# Substitutions in a Minibinder Against a Corynebacterium DUF306 Protein

The starting design is a 78-residue minibinder that sits against a DUF306 domain-containing protein from Corynebacterium, mainly through one strand and one helix.

Target sequence: MRRALPAASLLVLTACAPAPSWQVVSVRADEDLPATKMSPARVRIDDHSFAGTTGCADISGVYDGDTDVTLSQVQVGDPGDCAGWARHTHDQLTELIVDGAALHLTRPADYELVLVDADGRTVRLMR

Starting binder sequence: GIVTYKVGGLVIEYDKNTKDMFINPEDPEEFDKKYGPEEAIKKIIKIHRELKEKIKKNPEFVENEEEFKKVVLKILNQ

Predicted complex (target, then binder):
Amino acid sequence: MRRALPAASLLVLTACAPAPSWQVVSVRADEDLPATKMSPARVRIDDHSFAGTTGCADISGVYDGDTDVTLSQVQVGDPGDCAGWARHTHDQLTELIVDGAALHLTRPADYELVLVDADGRTVRLMR
Amino acid sequence: GIVTYKVGGLVIEYDKNTKDMFINPEDPEEFDKKYGPEEAIKKIIKIHRELKEKIKKNPEFVENEEEFKKVVLKILNQ
């Protein structure tokens, strides 16, 4: 038990409850393109960090602030051959969710988040 | 546990432990064709809100498959 290898294998550090998981319900990052529709894009948000999927690639990062948030450490995986509807969502999300993005957060309900930038581009999340 | 219902071309998943809800069309292209892309999004958002509010008022609502699906279909037919 005090040997390093077995302890590392035996330590399953689990949170008492998983962090809330949000579905990206809509994104409008470009006024000339149609709004996205609900997709497999999901983001888990916990203690100033987020991690999830665009539906095409992993996405993660951190944020600072509560109502006016600034994103940093944003990482987006390689979407590969992802195409069509899922790629449209991915492209719009990753246009908005970038290092240094400044977003205003509102909570229309405890199960709904709306992020808006200075240009009026939006991401709506629901759980 | 997780409750999953298929209704009106939607798959609705609700995790009773986390209270997370996910709503997705079975066939997004067909769903958008039926309602129009903008209206489809609005209907799904409205369904999500209505379902969450009913569950908040009465947690047992999610166990009543018939009433759950009635709420969804009512909104889809508006």

The binder's third strand runs beside target Ser21 and Gln23, with a backbone hydrogen bond from binder Ile23 to the glutamine. Its second helix stretches from the target loop around Met38, across Val25 and Met126, to Tyr111 and the terminal Arg127. Its first helix reaches target Lys37 and Trp85. All structures and binding outcomes here come from prediction, not from measurement.

1. The variant changes binder arginine 49 to lysine. In the second helix, the arginine rests on target Tyr111 and forms a salt bridge with Glu112, close to the like charge of Arg124. Predicted affinity falls sharply, and the binder can no longer be placed reliably. Since lysine keeps the positive charge, the longer reach or flat guanidinium group of arginine is probably what matters.

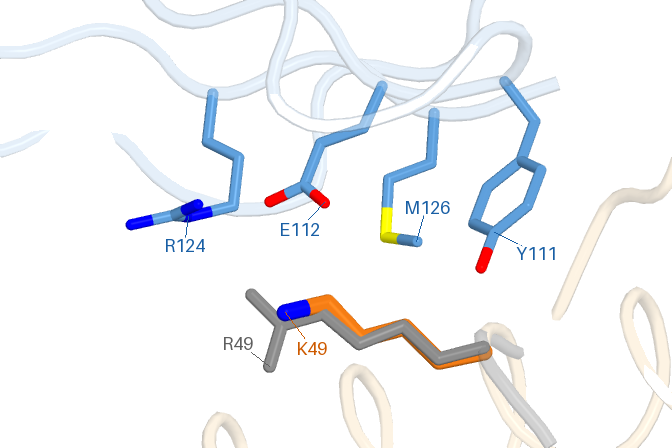
Binder arginine 49 to lysine, with the old side chain gray, the new one orange, and target Tyr111, Glu112, Arg124 and Met126 blue. Here and below, any dashes link polar atoms that lie close in one sampled model; the text counts only contacts that most of the models share.

2. Two binder substitutions come together, aspartate 20 to asparagine and lysine 52 to glycine. The aspartate, in the third strand, hydrogen bonds to the backbone of target Ser21 and pairs with Arg127. The lysine, in the second helix, lies against target Tyr111 and Arg127 and bonds to the latter's backbone. Computed binding goes down steeply, leaving no dependable model of the complex. Glycine removes a side chain and may loosen the helix, while asparagine removes a charge, but their effects cannot be separated.

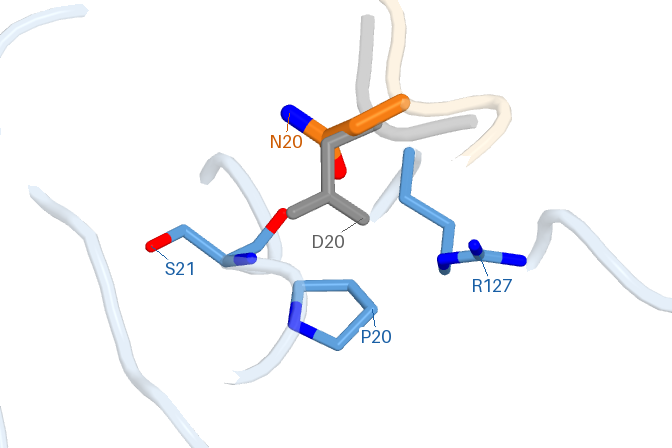
Binder aspartate 20 to asparagine, beside target Pro20, Ser21 and Arg127.

3. This variant converts binder isoleucine 45 to tyrosine, where the second helix covers target Val25 and Met126. It underperforms the starting design in silico by a wide margin, and its position on the target is uncertain. A large ring with a polar tip may not fit the hydrophobic space that isoleucine occupies.

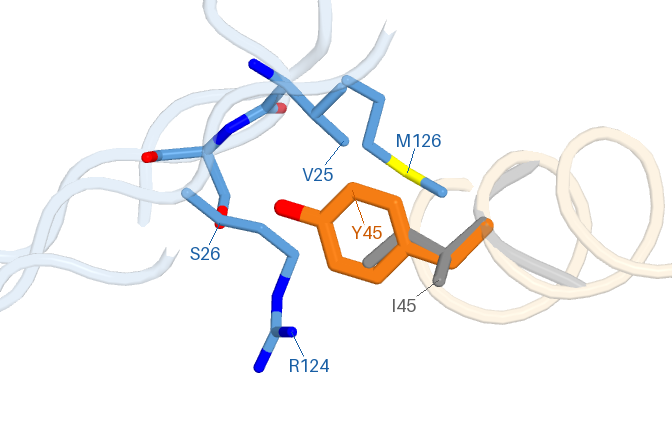
Binder isoleucine 45 to tyrosine, superimposed on the earlier pose, with target Val25, Ser26, Arg124 and Met126.

4. The substitution is binder lysine 52 to leucine. Lysine offers both a hydrocarbon stem to target Tyr111 and Arg127 and a hydrogen bond to the Arg127 backbone. The change is predicted to impair binding severely, and no clear docking emerges. Leucine supplies hydrocarbon but its side chain cannot donate a hydrogen bond, which suggests a need for a slender residue with a polar end.

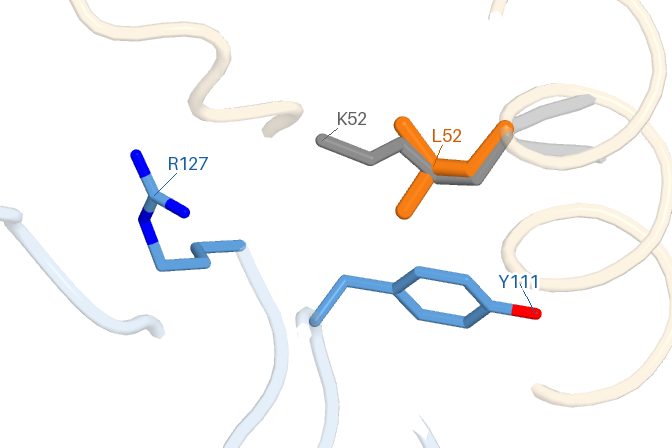
Binder lysine 52 to leucine, superimposed on the earlier pose, with target Tyr111 and Arg127.

5. The variant combines binder proline 28 to histidine with glutamate 53 to aspartate. The proline, in the first helix, sits on target Trp85, while the glutamate, in the second, touches and hydrogen bonds to target Tyr111. Predicted affinity falls, and the arrangement of the chains is left in doubt. Histidine may fit the tryptophan less neatly, or the shorter aspartate may miss the tyrosine.

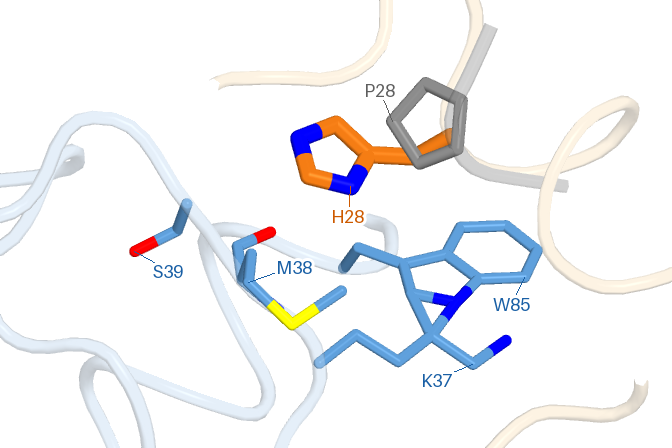
Binder proline 28 to histidine, near target Lys37, Met38, Ser39 and Trp85.

6. Changing binder isoleucine 45 to alanine shortens the side chain that meets target Val25 and Met126. The variant scores far below the starting design in the prediction, with no trustworthy placement. Alanine probably leaves the hydrophobic patch uncovered. Taken with the tyrosine result, this points to a site that prefers a medium-sized nonpolar residue.

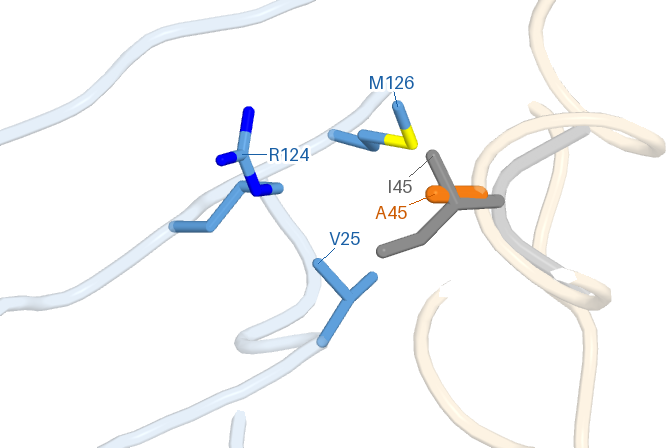
Binder isoleucine 45 to alanine, facing target Val25, Arg124 and Met126.

7. Here the change is binder arginine 49 to leucine, at the contact with target Tyr111 and Glu112. Computed binding goes down heavily, and the model settles on no convincing complex. Leucine would avoid any repulsion from target Arg124, but cannot form the salt bridge. Neither its hydrocarbon nor the charge of lysine appears to replace arginine's combination of packing and polar bonding.

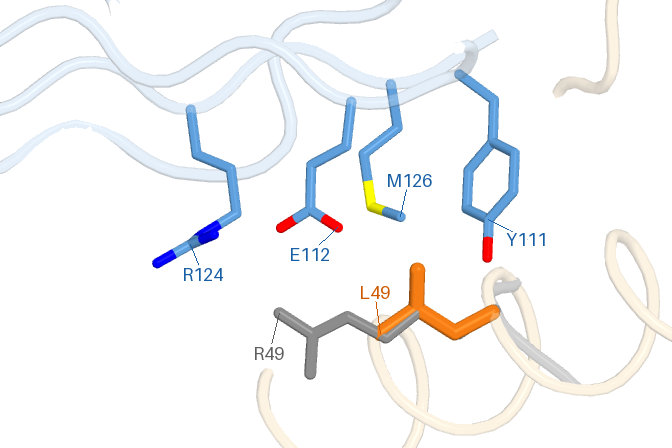
Binder arginine 49 to leucine, superimposed on the earlier pose, with target Tyr111, Glu112, Arg124 and Met126.

8. The variant takes binder threonine 18 to glycine, in the loop before the third strand. The threonine leans on target Pro18 and uses its backbone to hydrogen bond with target Arg127. The substitution is predicted to impair binding. The binder adopts a different pose, in which Gly18 makes no lasting contact. Lost packing and added flexibility may both unsettle the entry to the strand.

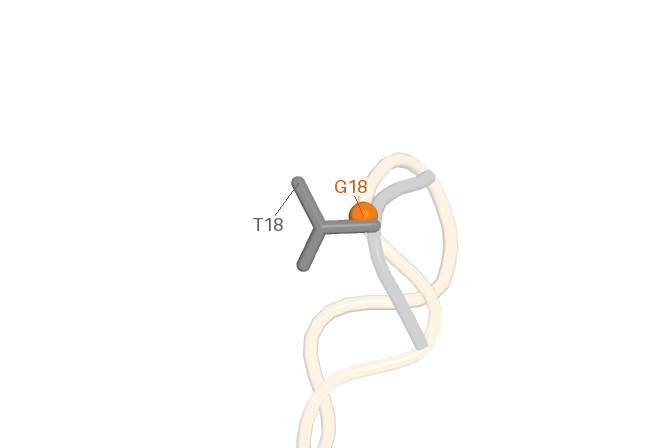
Binder threonine 18 to glycine, with the old binder superimposed on the new pose and no target residue near enough to draw.

9. Binder glutamate 13 to alanine is paired with lysine 19 to proline. The glutamate, in the second strand, forms a salt bridge with target Arg42, whereas the lysine, in the third, only grazes target Arg127. Predicted affinity falls a long way, and no reliable bound structure results. Proline lacks an amide hydrogen and could distort the strand, though removing the salt bridge may also contribute. The starting design remains the best design so far.

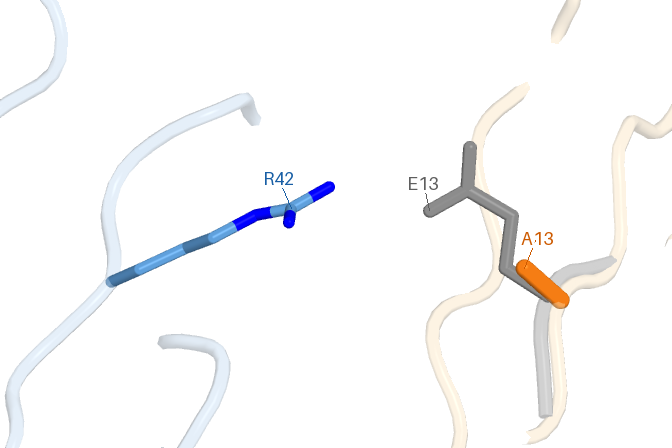
Binder glutamate 13 to alanine, superimposed on the earlier pose, with target Arg42.

10. The substitution is binder asparagine 24 to leucine, at a third-strand position that hydrogen bonds to target Gln23. Predicted affinity rises, and this becomes the best design so far. Leu24 nestles against target Met38 and Ser39. Nearby, binder Pro25 gains contact with target Met38, and binder Phe22 trades target Ser21 for Pro40. Nonpolar packing along this loop seems to be worth more than a hydrogen bond for which water can compete.

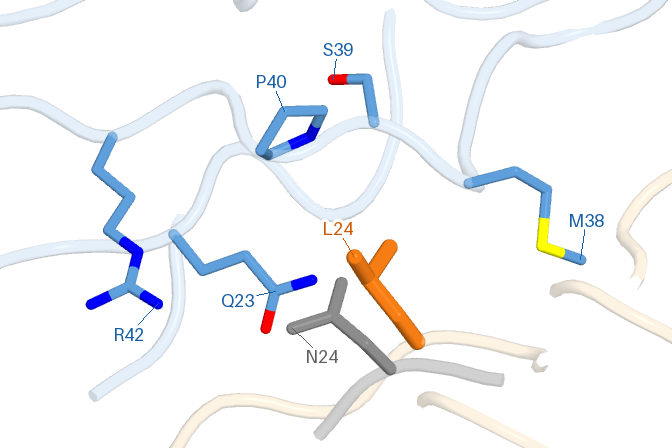
Binder asparagine 24 to leucine, among target Gln23, Met38, Ser39, Pro40 and Arg42.

11. With Leu24 carried forward, the variant changes binder isoleucine 41 to serine. The isoleucine, early in the second helix, presses on target Ala35 and Lys37. Computed binding goes up, and the serine is kept. Ser41 only brushes target Lys37 and Met38, while binder Pro25 loses target Met38 and binder Ile45 loses target Met126. These contacts do not explain the gain, although a small polar residue might sit more comfortably beside the loop.

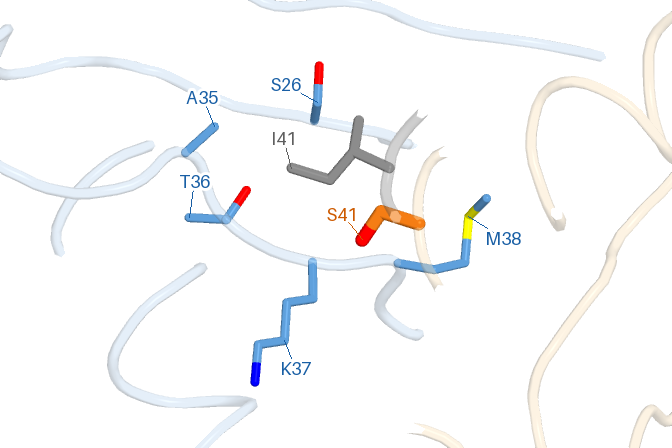
Binder isoleucine 41 to serine, near target Ser26, Ala35, Thr36, Lys37 and Met38.

12. This variant joins binder arginine 49 to histidine with glutamate 53 to lysine. Both original residues touch target Tyr111, the glutamate also hydrogen bonding to it, and the arginine pairs with target Glu112. The variant underperforms the best design so far in silico and is dropped. His49 hydrogen bonds to target Tyr111 and Glu112 and lies against Tyr111 and Met126, but Lys53 finds no stable partner. Binder Lys52 stops packing against target Arg127, and binder Lys56 loses its salt bridge to target Asp110. Weaker charge pairing along the helix is a plausible cause, which cannot be assigned to either substitution alone.

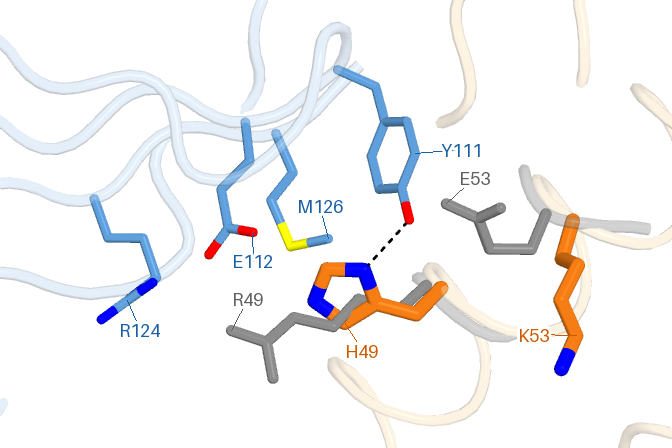
Binder arginine 49 to histidine and glutamate 53 to lysine, with target Tyr111, Glu112, Arg124 and Met126.

13. The binder substitutions are aspartate 20 to serine and lysine 52 to glutamine. The aspartate touches target Pro20 and Ser21, bonds to the Ser21 backbone and pairs with Arg127, and the lysine engages target Tyr111 and Arg127. The variant outperforms the best design so far in silico, and both changes are carried forward. Ser20 and Gln52 preserve the hydrogen bonds to the target backbone and the packing against target Ser21 and Tyr111. Binder Lys19 takes over from Thr18 in bonding to target Arg127, and binder Glu13 regains its salt bridge with target Arg42. Neither substitution can be credited separately, but hydrogen bonding appears more important here than charge. Glutamine has the side-chain donor that glycine and leucine lack.

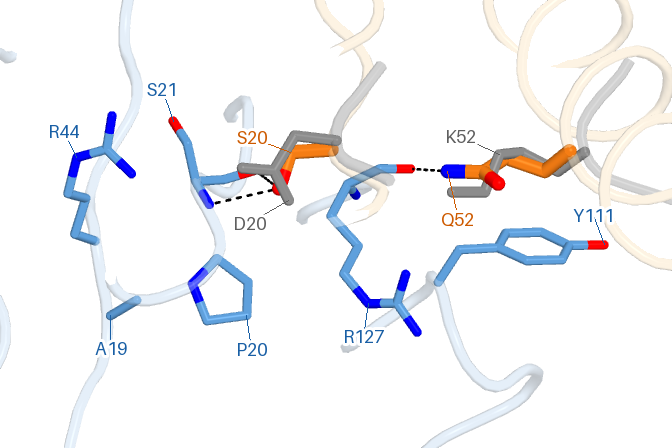
Binder aspartate 20 to serine and lysine 52 to glutamine, with target Ala19, Pro20, Ser21, Arg44, Tyr111 and Arg127.

14. The variant converts binder histidine 48 to lysine. From the second helix, the histidine rests against target Met126 and Arg127 and bonds to the Arg127 backbone. Predicted affinity is essentially unchanged, so histidine stays. Lys48 lies along target Val25 and Met126 and hydrogen bonds to Gln23 and the Met126 backbone, while binder Glu13 loses its salt bridge to target Arg42. Gains and losses may roughly cancel.

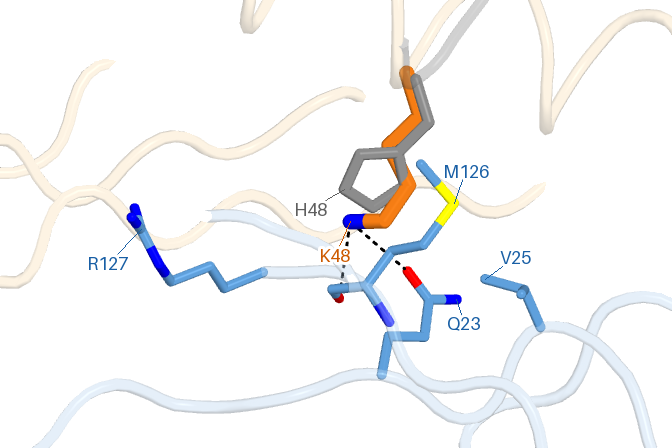
Binder histidine 48 to lysine, beside target Gln23, Val25, Met126 and Arg127.

15. In the first helix, binder aspartate 32 to serine replaces a residue that touches target Lys37 and forms a salt bridge with it. Computed binding holds about level, and the change is not adopted. Ser32 makes only glancing contact with target Met38, and binder Leu24 loses touch with target Ser39. The salt bridge apparently contributes little, as is common for charge pairs open to water.

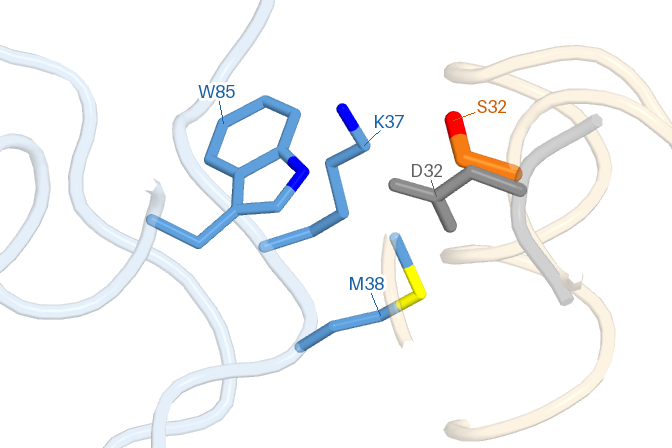
Binder aspartate 32 to serine, near target Lys37, Met38 and Trp85.

16. The variant changes binder asparagine 64 to aspartate, at a loop position with no persistent target contact. It scores about the same as the best design so far and is set aside. Asp64 likewise stays clear of the target, so its charge is probably too distant to matter.

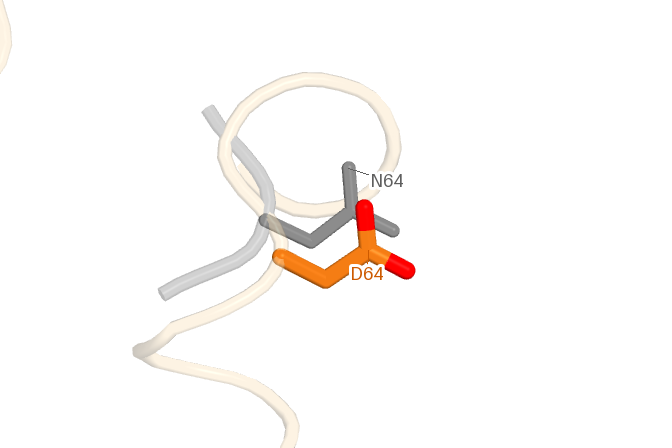
Binder asparagine 64 to aspartate, with no target residue close enough to draw.

The best design overall is variant 13, which carries aspartate 20 to serine, asparagine 24 to leucine, isoleucine 41 to serine and lysine 52 to glutamine. Its computed binding is far above that of the starting design, and its interface is predicted with confidence.

Final binder sequence: GIVTYKVGGLVIEYDKNTKSMFILPEDPEEFDKKYGPEEASKKIIKIHRELQEKIKKNPEFVENEEEFKKVVLKILNQ

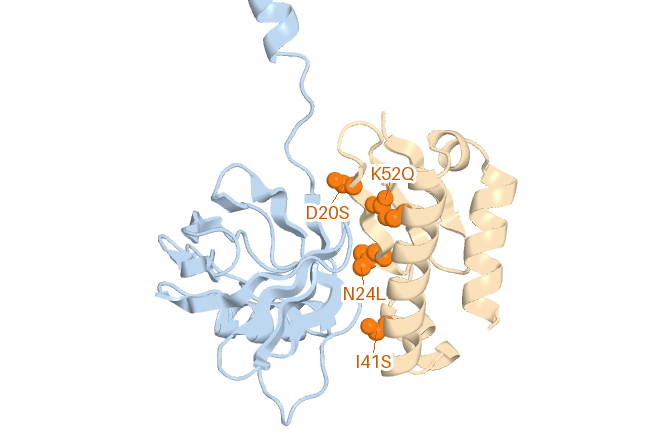
The whole final complex, with the target pale blue, the binder pale orange, and side chains that differ from the start as orange spheres.

The predictions favor a binder whose third strand hydrogen bonds along target Ser21 and Gln23, with a small polar residue at binder position 20 and nonpolar Phe22, Leu24 and Pro25 against the target loop from Met38 to Pro40. On the binder's second helix, they favor serine over isoleucine at 41, a medium-sized hydrophobic residue at 45 for target Val25, arginine at 49 for target Tyr111 and Glu112, and a long hydrogen bond donor at 52 for the target Arg127 backbone. Binder Glu53 seems worth keeping, although it is only ever changed alongside another residue. Binder positions 32, 48 and 64 each tolerate the one alternative tried. The predictions argue against much larger or smaller side chains at binder position 45, replacing Arg49, leucine at 52 and glycine at 18, and, less certainly, against glycine at 52 or proline at 19.